# Reading a minibinder interface on a bacterial YCII-related protein

The target is a bacterial YCII-related domain-containing protein: MRFMVIVKASPESENGQMPTAEELTAMGNYNEELVKAGVMLAGDGLYPSSKGARVAFDAKGATTVIDGPFAETKELIAGFWIWELPSLQDAVEWLKKAPFQSGEVEIRQVHGAEAFEDVMTDEQKAQEDRLREQISARSQ

The starting binder is a 69-residue minibinder: SLSPEEANRQIEEALAGLRRAIRNGDLKAALAYAKFLLEAVKEHGSPDQREALFPLGMKMMFSMGDPNR

The site combines a target loop (Gly16 to Thr20), the helical stretch after it (Ala21 to Val35), and strands carrying Val7, Asp44 and Trp81. The binder meets it with helices 2 and 3. All structures and outcomes here are computed, not measured. Each step alters the binder and is compared with the running best, initially the starting design.

## Helix 3 and the binder's tail

Step 1 is Gly57→Ala with Asn68→Ser, and the resulting complex is predicted to be tighter. Gly57 only grazes the target's Met18, Pro19 and Leu24, whereas alanine rests against Pro19. In the tail, Ser68 brushes the target's Ser139, where asparagine had no lasting contact. A methyl group that fills a small gap and favors a helix is a plausible explanation, though neither change is tested alone. Both carry forward.

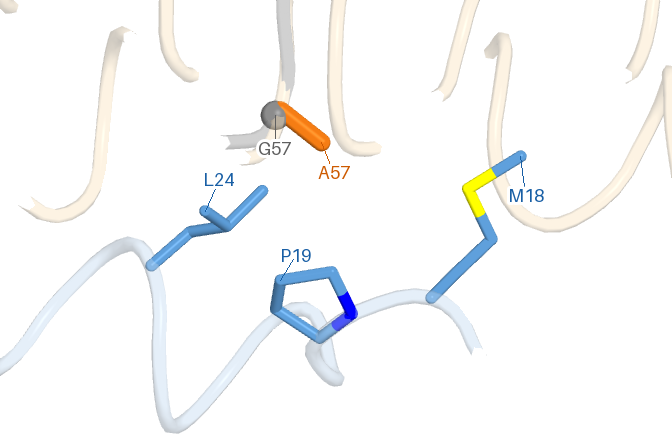
Gly57→Ala beside Met18, Pro19 and Leu24, with the old side chain in gray, the new one in orange and target residues in blue. Only one of the repeated predictions is pictured each time, with dashes for its possible hydrogen bonds; the text follows the consensus of the predictions, so the two can differ.

Step 2 brings Met61→Tyr and Ser63→Asn, which are expected to roughly match the running best. Tyr61 keeps methionine's contacts with the target's Pro19, Leu24, Met27 and Asn31, trading Glu23 for Phe100. Asn63 adds a hydrogen bond to the target's Gly43 backbone. However, the binder's Ala57 loses Pro19, and its Met60 loses a backbone hydrogen bond to Asn31. Gains and losses may cancel, and the running best stays.

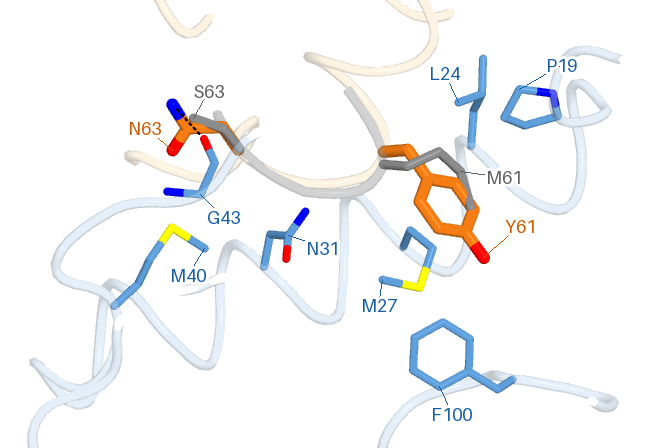
Met61→Tyr and Ser63→Asn with the target's Pro19, Leu24, Met27, Asn31, Gly43 and Phe100.

## Around the target's Leu24

In step 3, Leu38→His with Met60→Leu leaves the predicted hold on the target far looser. Leu38, on helix 2, lies against the target's Met18 and Ala21. Histidine instead touches Thr20 and hydrogen-bonds to the Pro19 backbone. On helix 3, Leu60 keeps the backbone bond to the target's Asn31 but loses Leu24. The new polar bond apparently cannot repay the lost nonpolar packing, and the pair is dropped.

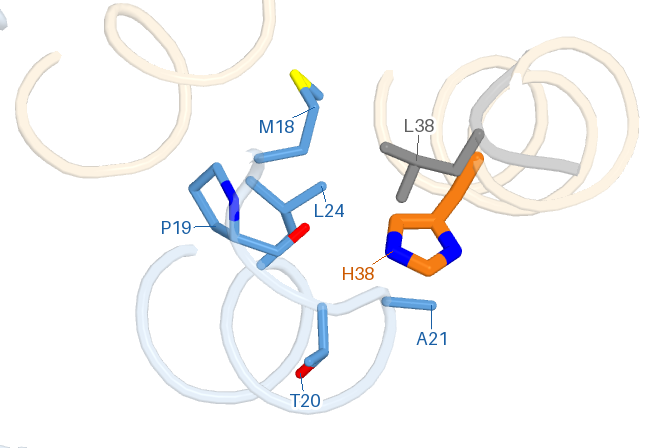
Leu38→His near the target's Met18, Pro19, Thr20, Ala21 and Leu24.

For step 4, Leu31→His with Met64→Leu, the computed effect on binding is a decrease. The binder's Leu31 covers the target's Leu24 and Thr25, while the more polar histidine merely skims Leu24 and Gly28. Position 64, in the tail, makes only glancing contacts either way. The binder's Leu27 also loses Gly28, and its Met58 loses Pro19. Poorer packing along helix 2 is a likely contributor, and neither change stays.

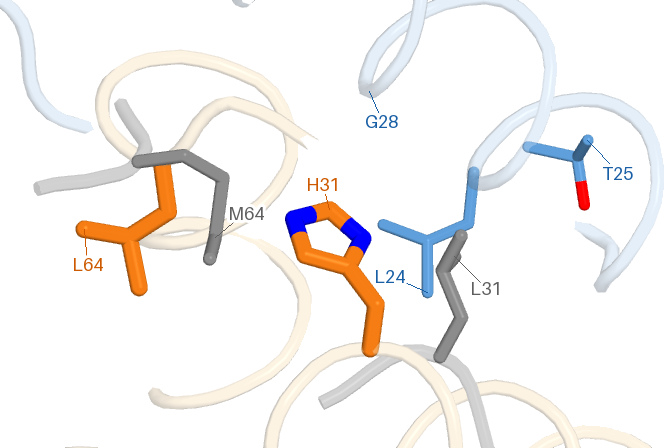
Leu31→His and Met64→Leu, with the target's Leu24, Thr25 and Gly28.

Step 5 combines Ala57→Lys, Met64→Lys and Arg69→Asn, and the complex is likely far looser. No reliable bound arrangement emerges, so there are no new contacts to read. Lys57 is my main suspect, because it puts a long, charged chain where a methyl group met the target's Pro19. The two tail positions had little or no contact, but cannot be cleared. All three changes are discarded.

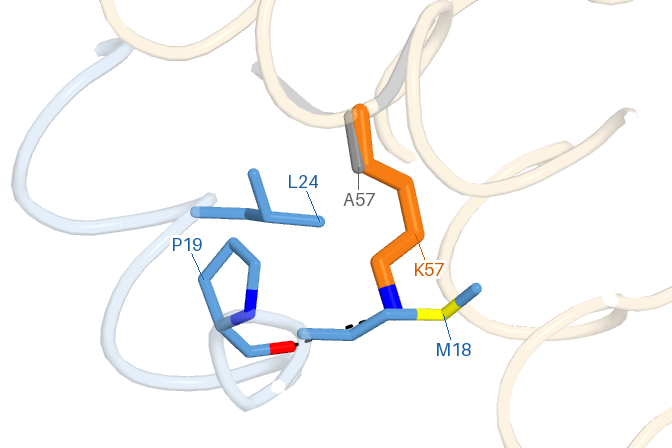
Ala57→Lys beside the target's Met18, Pro19 and Leu24.

With Leu31→Ile and Arg50→Met in step 6, the running best is expected to remain the better binder. Ile31 keeps the target's Thr25 but loses Leu24. At position 50, on helix 3, methionine grazes the target's Met18 much as arginine does. Isoleucine is as greasy as leucine but branches closer to the backbone, so shape may matter here as well as hydrophobicity.

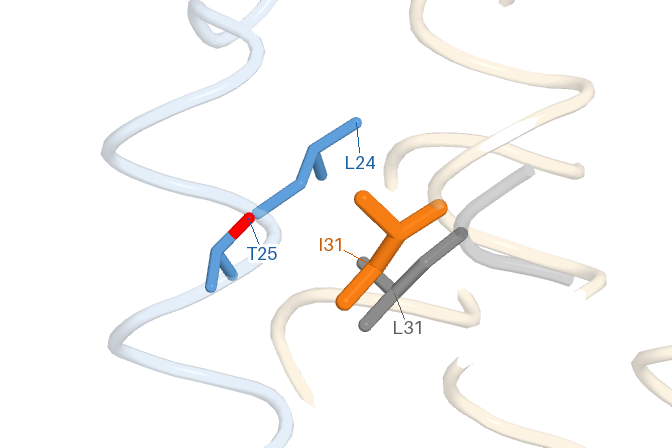
Leu31→Ile next to the target's Leu24 and Thr25.

Step 7, Leu31→Phe with Leu53→Ala, loosens the modelled grip sharply and is set aside. Phe31 reaches the target's Leu24 and Gly28 but gives up Thr25, and its helix 2 neighbors suffer: Leu27 loses Gly28 and Glu32, and Leu38 loses Ala21. On helix 3, Ala53 hardly reaches the Met18 that leucine covered. The ring may displace helix 2 while alanine leaves a gap, and their shares cannot be separated.

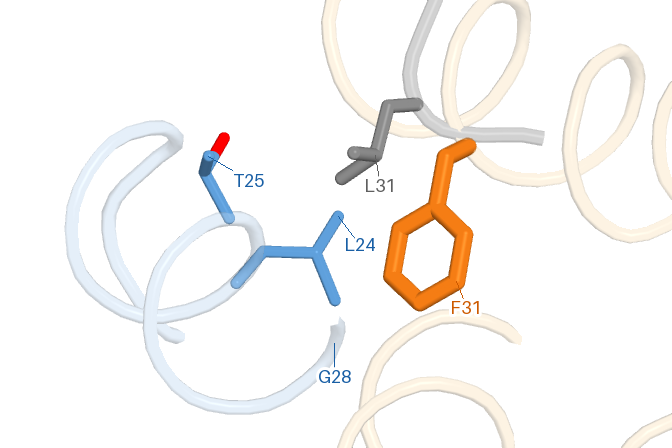
Leu31→Phe with the target's Leu24, Thr25 and Gly28.

## The nonpolar face and its charged rim

Step 8 introduces Phe54→His, Ala57→His and Phe62→Glu, for a large predicted drop in binding. The variant has no dependable bound position. In the running best, Phe54 touches the target's Gly16, Met18, Tyr47 and Pro48, Ala57 meets Pro19, and Phe62 nestles among Val7, Asp44, Gly45, Ala78, Gly79 and Trp81. Burying glutamate near Asp44 should be costly, and histidine may crowd Pro19, but these are inferences. Nothing is kept.

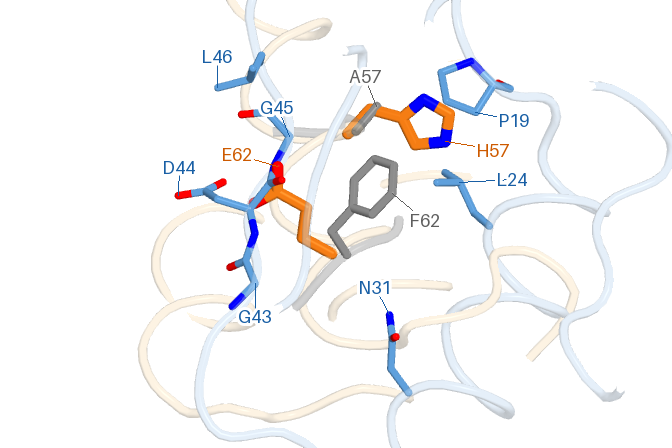
Phe62→Glu and Ala57→His laid onto the earlier design's pose, with the target's Pro19, Leu24, Asn31, Gly43, Asp44, Gly45 and Leu46.

Step 9 pairs Leu38→Ile with Lys59→Arg, giving a complex that is likely looser than with the running best. Arg59 preserves lysine's salt bridge to the target's Asp44. Ile38, however, exchanges firm contact with Met18 and Ala21 for light touches on Pro19, Thr20, Ala21 and Leu24. The binder's Met60 also loses its backbone bond to Asn31. Isoleucine's shape looks the likelier problem, and both changes are dropped.

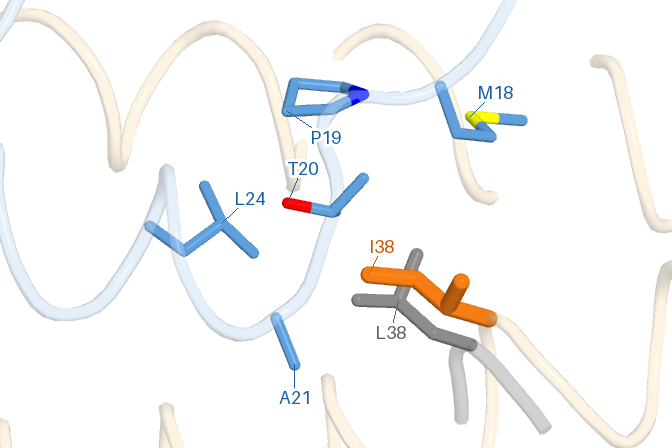
Leu38→Ile near the target's Met18, Pro19, Thr20, Ala21 and Leu24.

If step 10's Leu31→Glu and Glu51→Asp go ahead, the running best is predicted to bind better, so it stays. Glu31 hydrogen-bonds to the target's Thr25, as does the binder's Lys35, but position 31 no longer covers Leu24. The binder's Met60 loses Leu24 too. Asp51, a carbon shorter than glutamate, fails to keep the salt bridge to the target's Lys51. The right charge seems of little use without the reach.

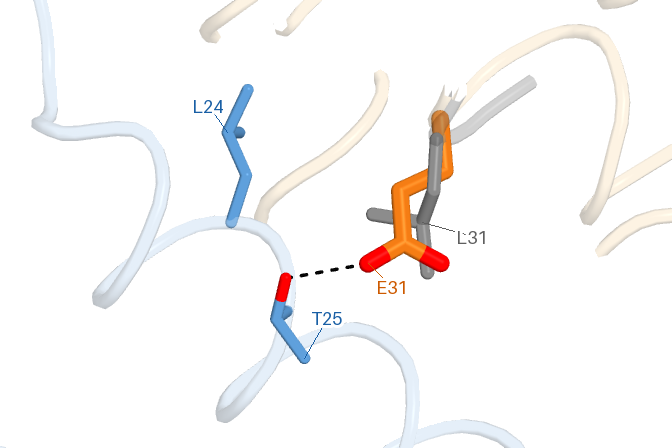
Leu31→Glu beside the target's Leu24 and Thr25.

In step 11, Arg50→Ser, Leu53→Asp and Met58→Phe leave the computed hold far weaker, and none is retained. No trustworthy complex is obtained. Asp53 would place a charge against the target's nonpolar Met18, and Phe58 would force a rigid ring where flexible methionine fits between Pro19 and Gly45. Either could be disruptive, while Ser50 replaces only a marginal contact.

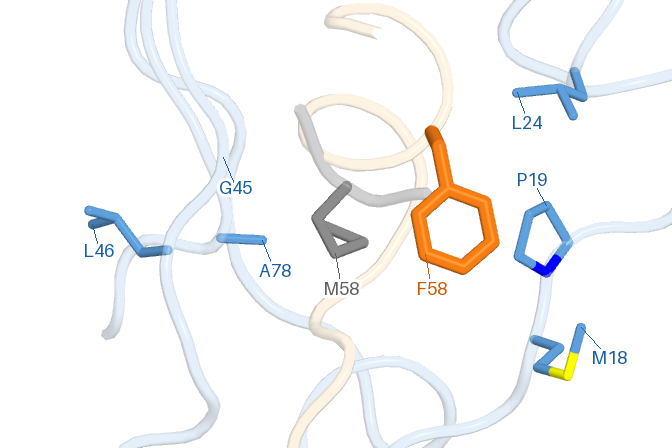
Met58→Phe among the target's Met18, Pro19, Leu24, Gly45, Leu46 and Ala78.

## The target's Met18 loop and the strands

For step 12, Arg50→Tyr with Pro55→Ala, the predicted change in binding is an increase. Where arginine only brushed the target's Met18, Tyr50 lies against it and hydrogen-bonds to the backbone of Gly16 and Met18. Ala55 keeps proline's contact with the target's Tyr47, and the binder's Ala57 gains Leu24. Tyrosine offers packing and polar bonding together, while removing proline may relax helix 3. Either could help, and both join the running best.

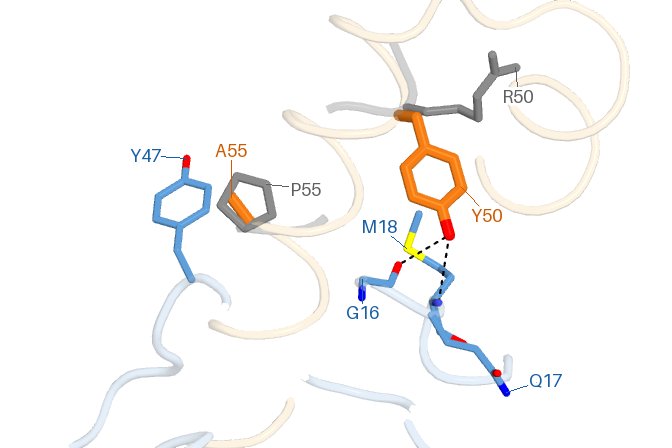
Arg50→Tyr and Pro55→Ala with the target's Gly16, Gln17, Met18 and Tyr47.

Step 13 makes Leu53→Met and Phe62→Gln, and the complex is likely looser. Met53 still covers the target's Met18. Gln62 stays in the strand pocket and keeps the backbone hydrogen bond to Trp81, exchanging Gly45 and Ala78 for Gly43 and Phe80. The contacts alone explain little, though a polar amide probably suits this pocket less than an aromatic ring. Both changes are dropped.

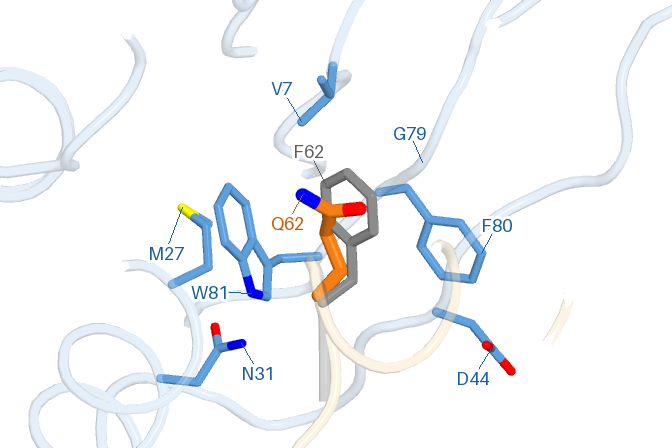
Phe62→Gln with the target's Val7, Met27, Asn31, Asp44, Gly79, Phe80 and Trp81.

With Gly25→Pro, Phe54→Leu and Met64→Phe in step 14, the running best is expected to be outperformed. The binder's position 25, in a loop, stays clear of the target. Leu54 keeps Gly16 and Met18 but releases Gln17 and Pro48, and Phe64 trades Glu32 for light contact with Asn31, Val35 and Met40. Elsewhere, the binder's Leu27 gains Asn29, Ser63 gains Asp44 and Asp66 gains Ala42, while Met58 loses Pro19. The changed residues' own contacts don't explain the gain; a stiffer loop or a reseated tail might. All three carry forward.

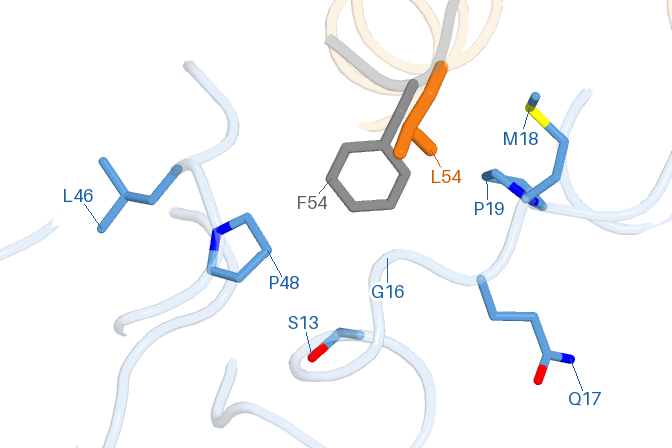
Phe54→Leu near the target's Gly16, Gln17, Met18, Pro19 and Pro48.

## Helix 1 and the helices beside it

In step 15, Pro4→Ser, Ala14→Gly and Gly17→Ala leave the predicted hold about as it was. All three sit on the binder's helix 1, with no lasting target contact before or after, which fits the neutral result. The running best is unchanged.

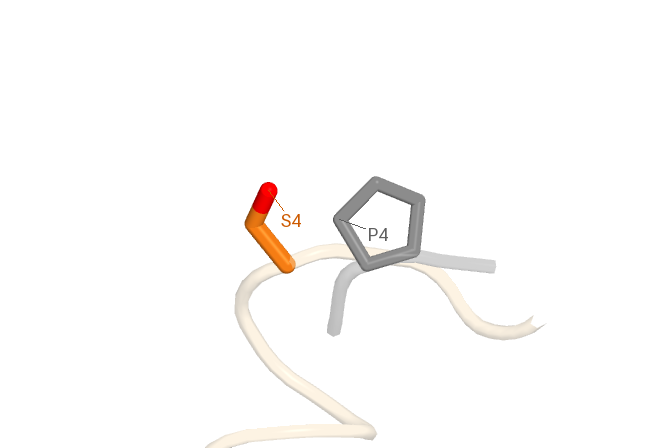
Pro4→Ser, with no target residue close enough to draw.

For step 16, Asn8→Asp with Pro47→Glu, the computed change in binding is essentially none. These binder positions, on helices 1 and 3, engage the target in neither form. The added negative charge seems tolerated there, but is not carried forward.

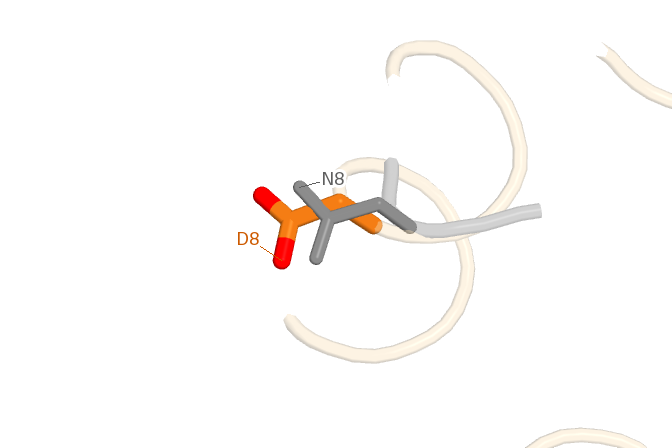
Asn8→Asp, with no target residue within drawing range.

Step 17 combines Leu38→Ser and Leu54→Met, and the complex is likely far looser than with the running best. Met54 touches the target's Gly16 and Met18 just as leucine does, but small, polar Ser38 loses Met18 and Ala21 entirely. The binder's Tyr50 also loses its bond to the Met18 backbone, and Ala57 loses Leu24. Leu38 may therefore help hold the target loop where helix 3 can grip it. Neither change stays.

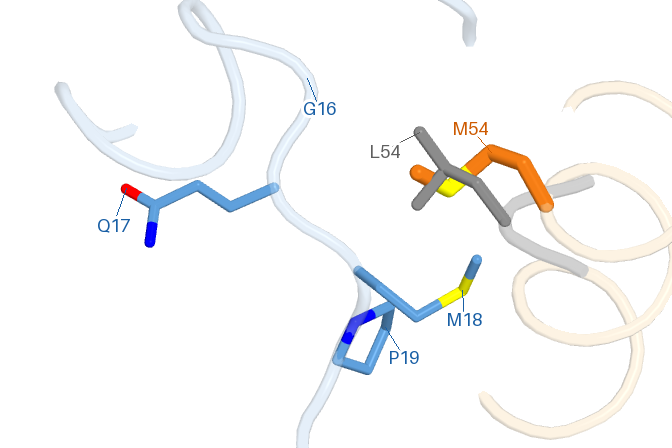
Leu54→Met beside the target's Gly16, Gln17, Met18 and Pro19.

## What this target wants

The best design overall comes from step 14 and carries Gly25→Pro, Arg50→Tyr, Phe54→Leu, Pro55→Ala, Gly57→Ala, Met64→Phe and Asn68→Ser. It is predicted to bind far better than the start, with a confidently modelled interface.

Its sequence is: SLSPEEANRQIEEALAGLRRAIRNPDLKAALAYAKFLLEAVKEHGSPDQYEALLALAMKMMFSFGDPSR

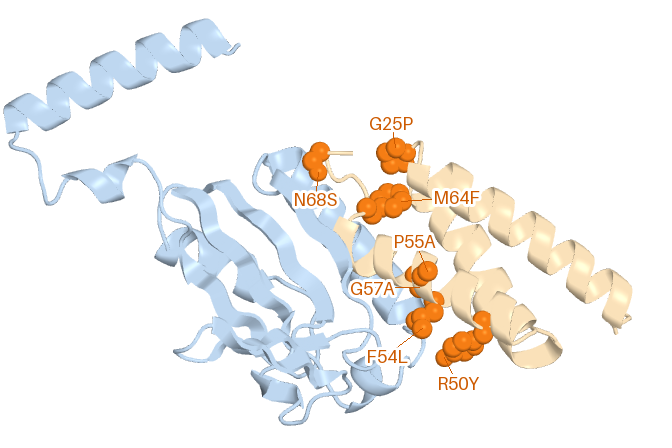
The whole final complex, with the target in pale blue, the binder in pale orange and side chains that differ from the start as orange spheres.

The predictions favor nonpolar side chains closely fitted to the target's Met18 to Thr25 stretch. On helix 2, that means leucine at binder positions 31 and 38. Every variant replacing either fares worse, even with isoleucine, although each also carries another change. On helix 3, they favor Tyr50 for packing and backbone hydrogen bonds, Leu53 and Leu54 against Met18, a small Ala57 at Pro19, and Met60 and Met61 over Leu24. Tyrosine also appears tolerated at 61.

Toward the strands, the favored design keeps an aromatic Phe62 in the pocket by the target's Val7 and Trp81. Its salt bridges need charge and reach, with binder Glu51 meeting target Lys51 and binder Lys59 meeting target Asp44.

The predictions argue against polar or charged residues at binder positions 31, 38, 53 and 62, against bulk at 57 and possibly 58, and against giving up nonpolar packing for a new hydrogen bond. The helix 1 changes tried offer little either way.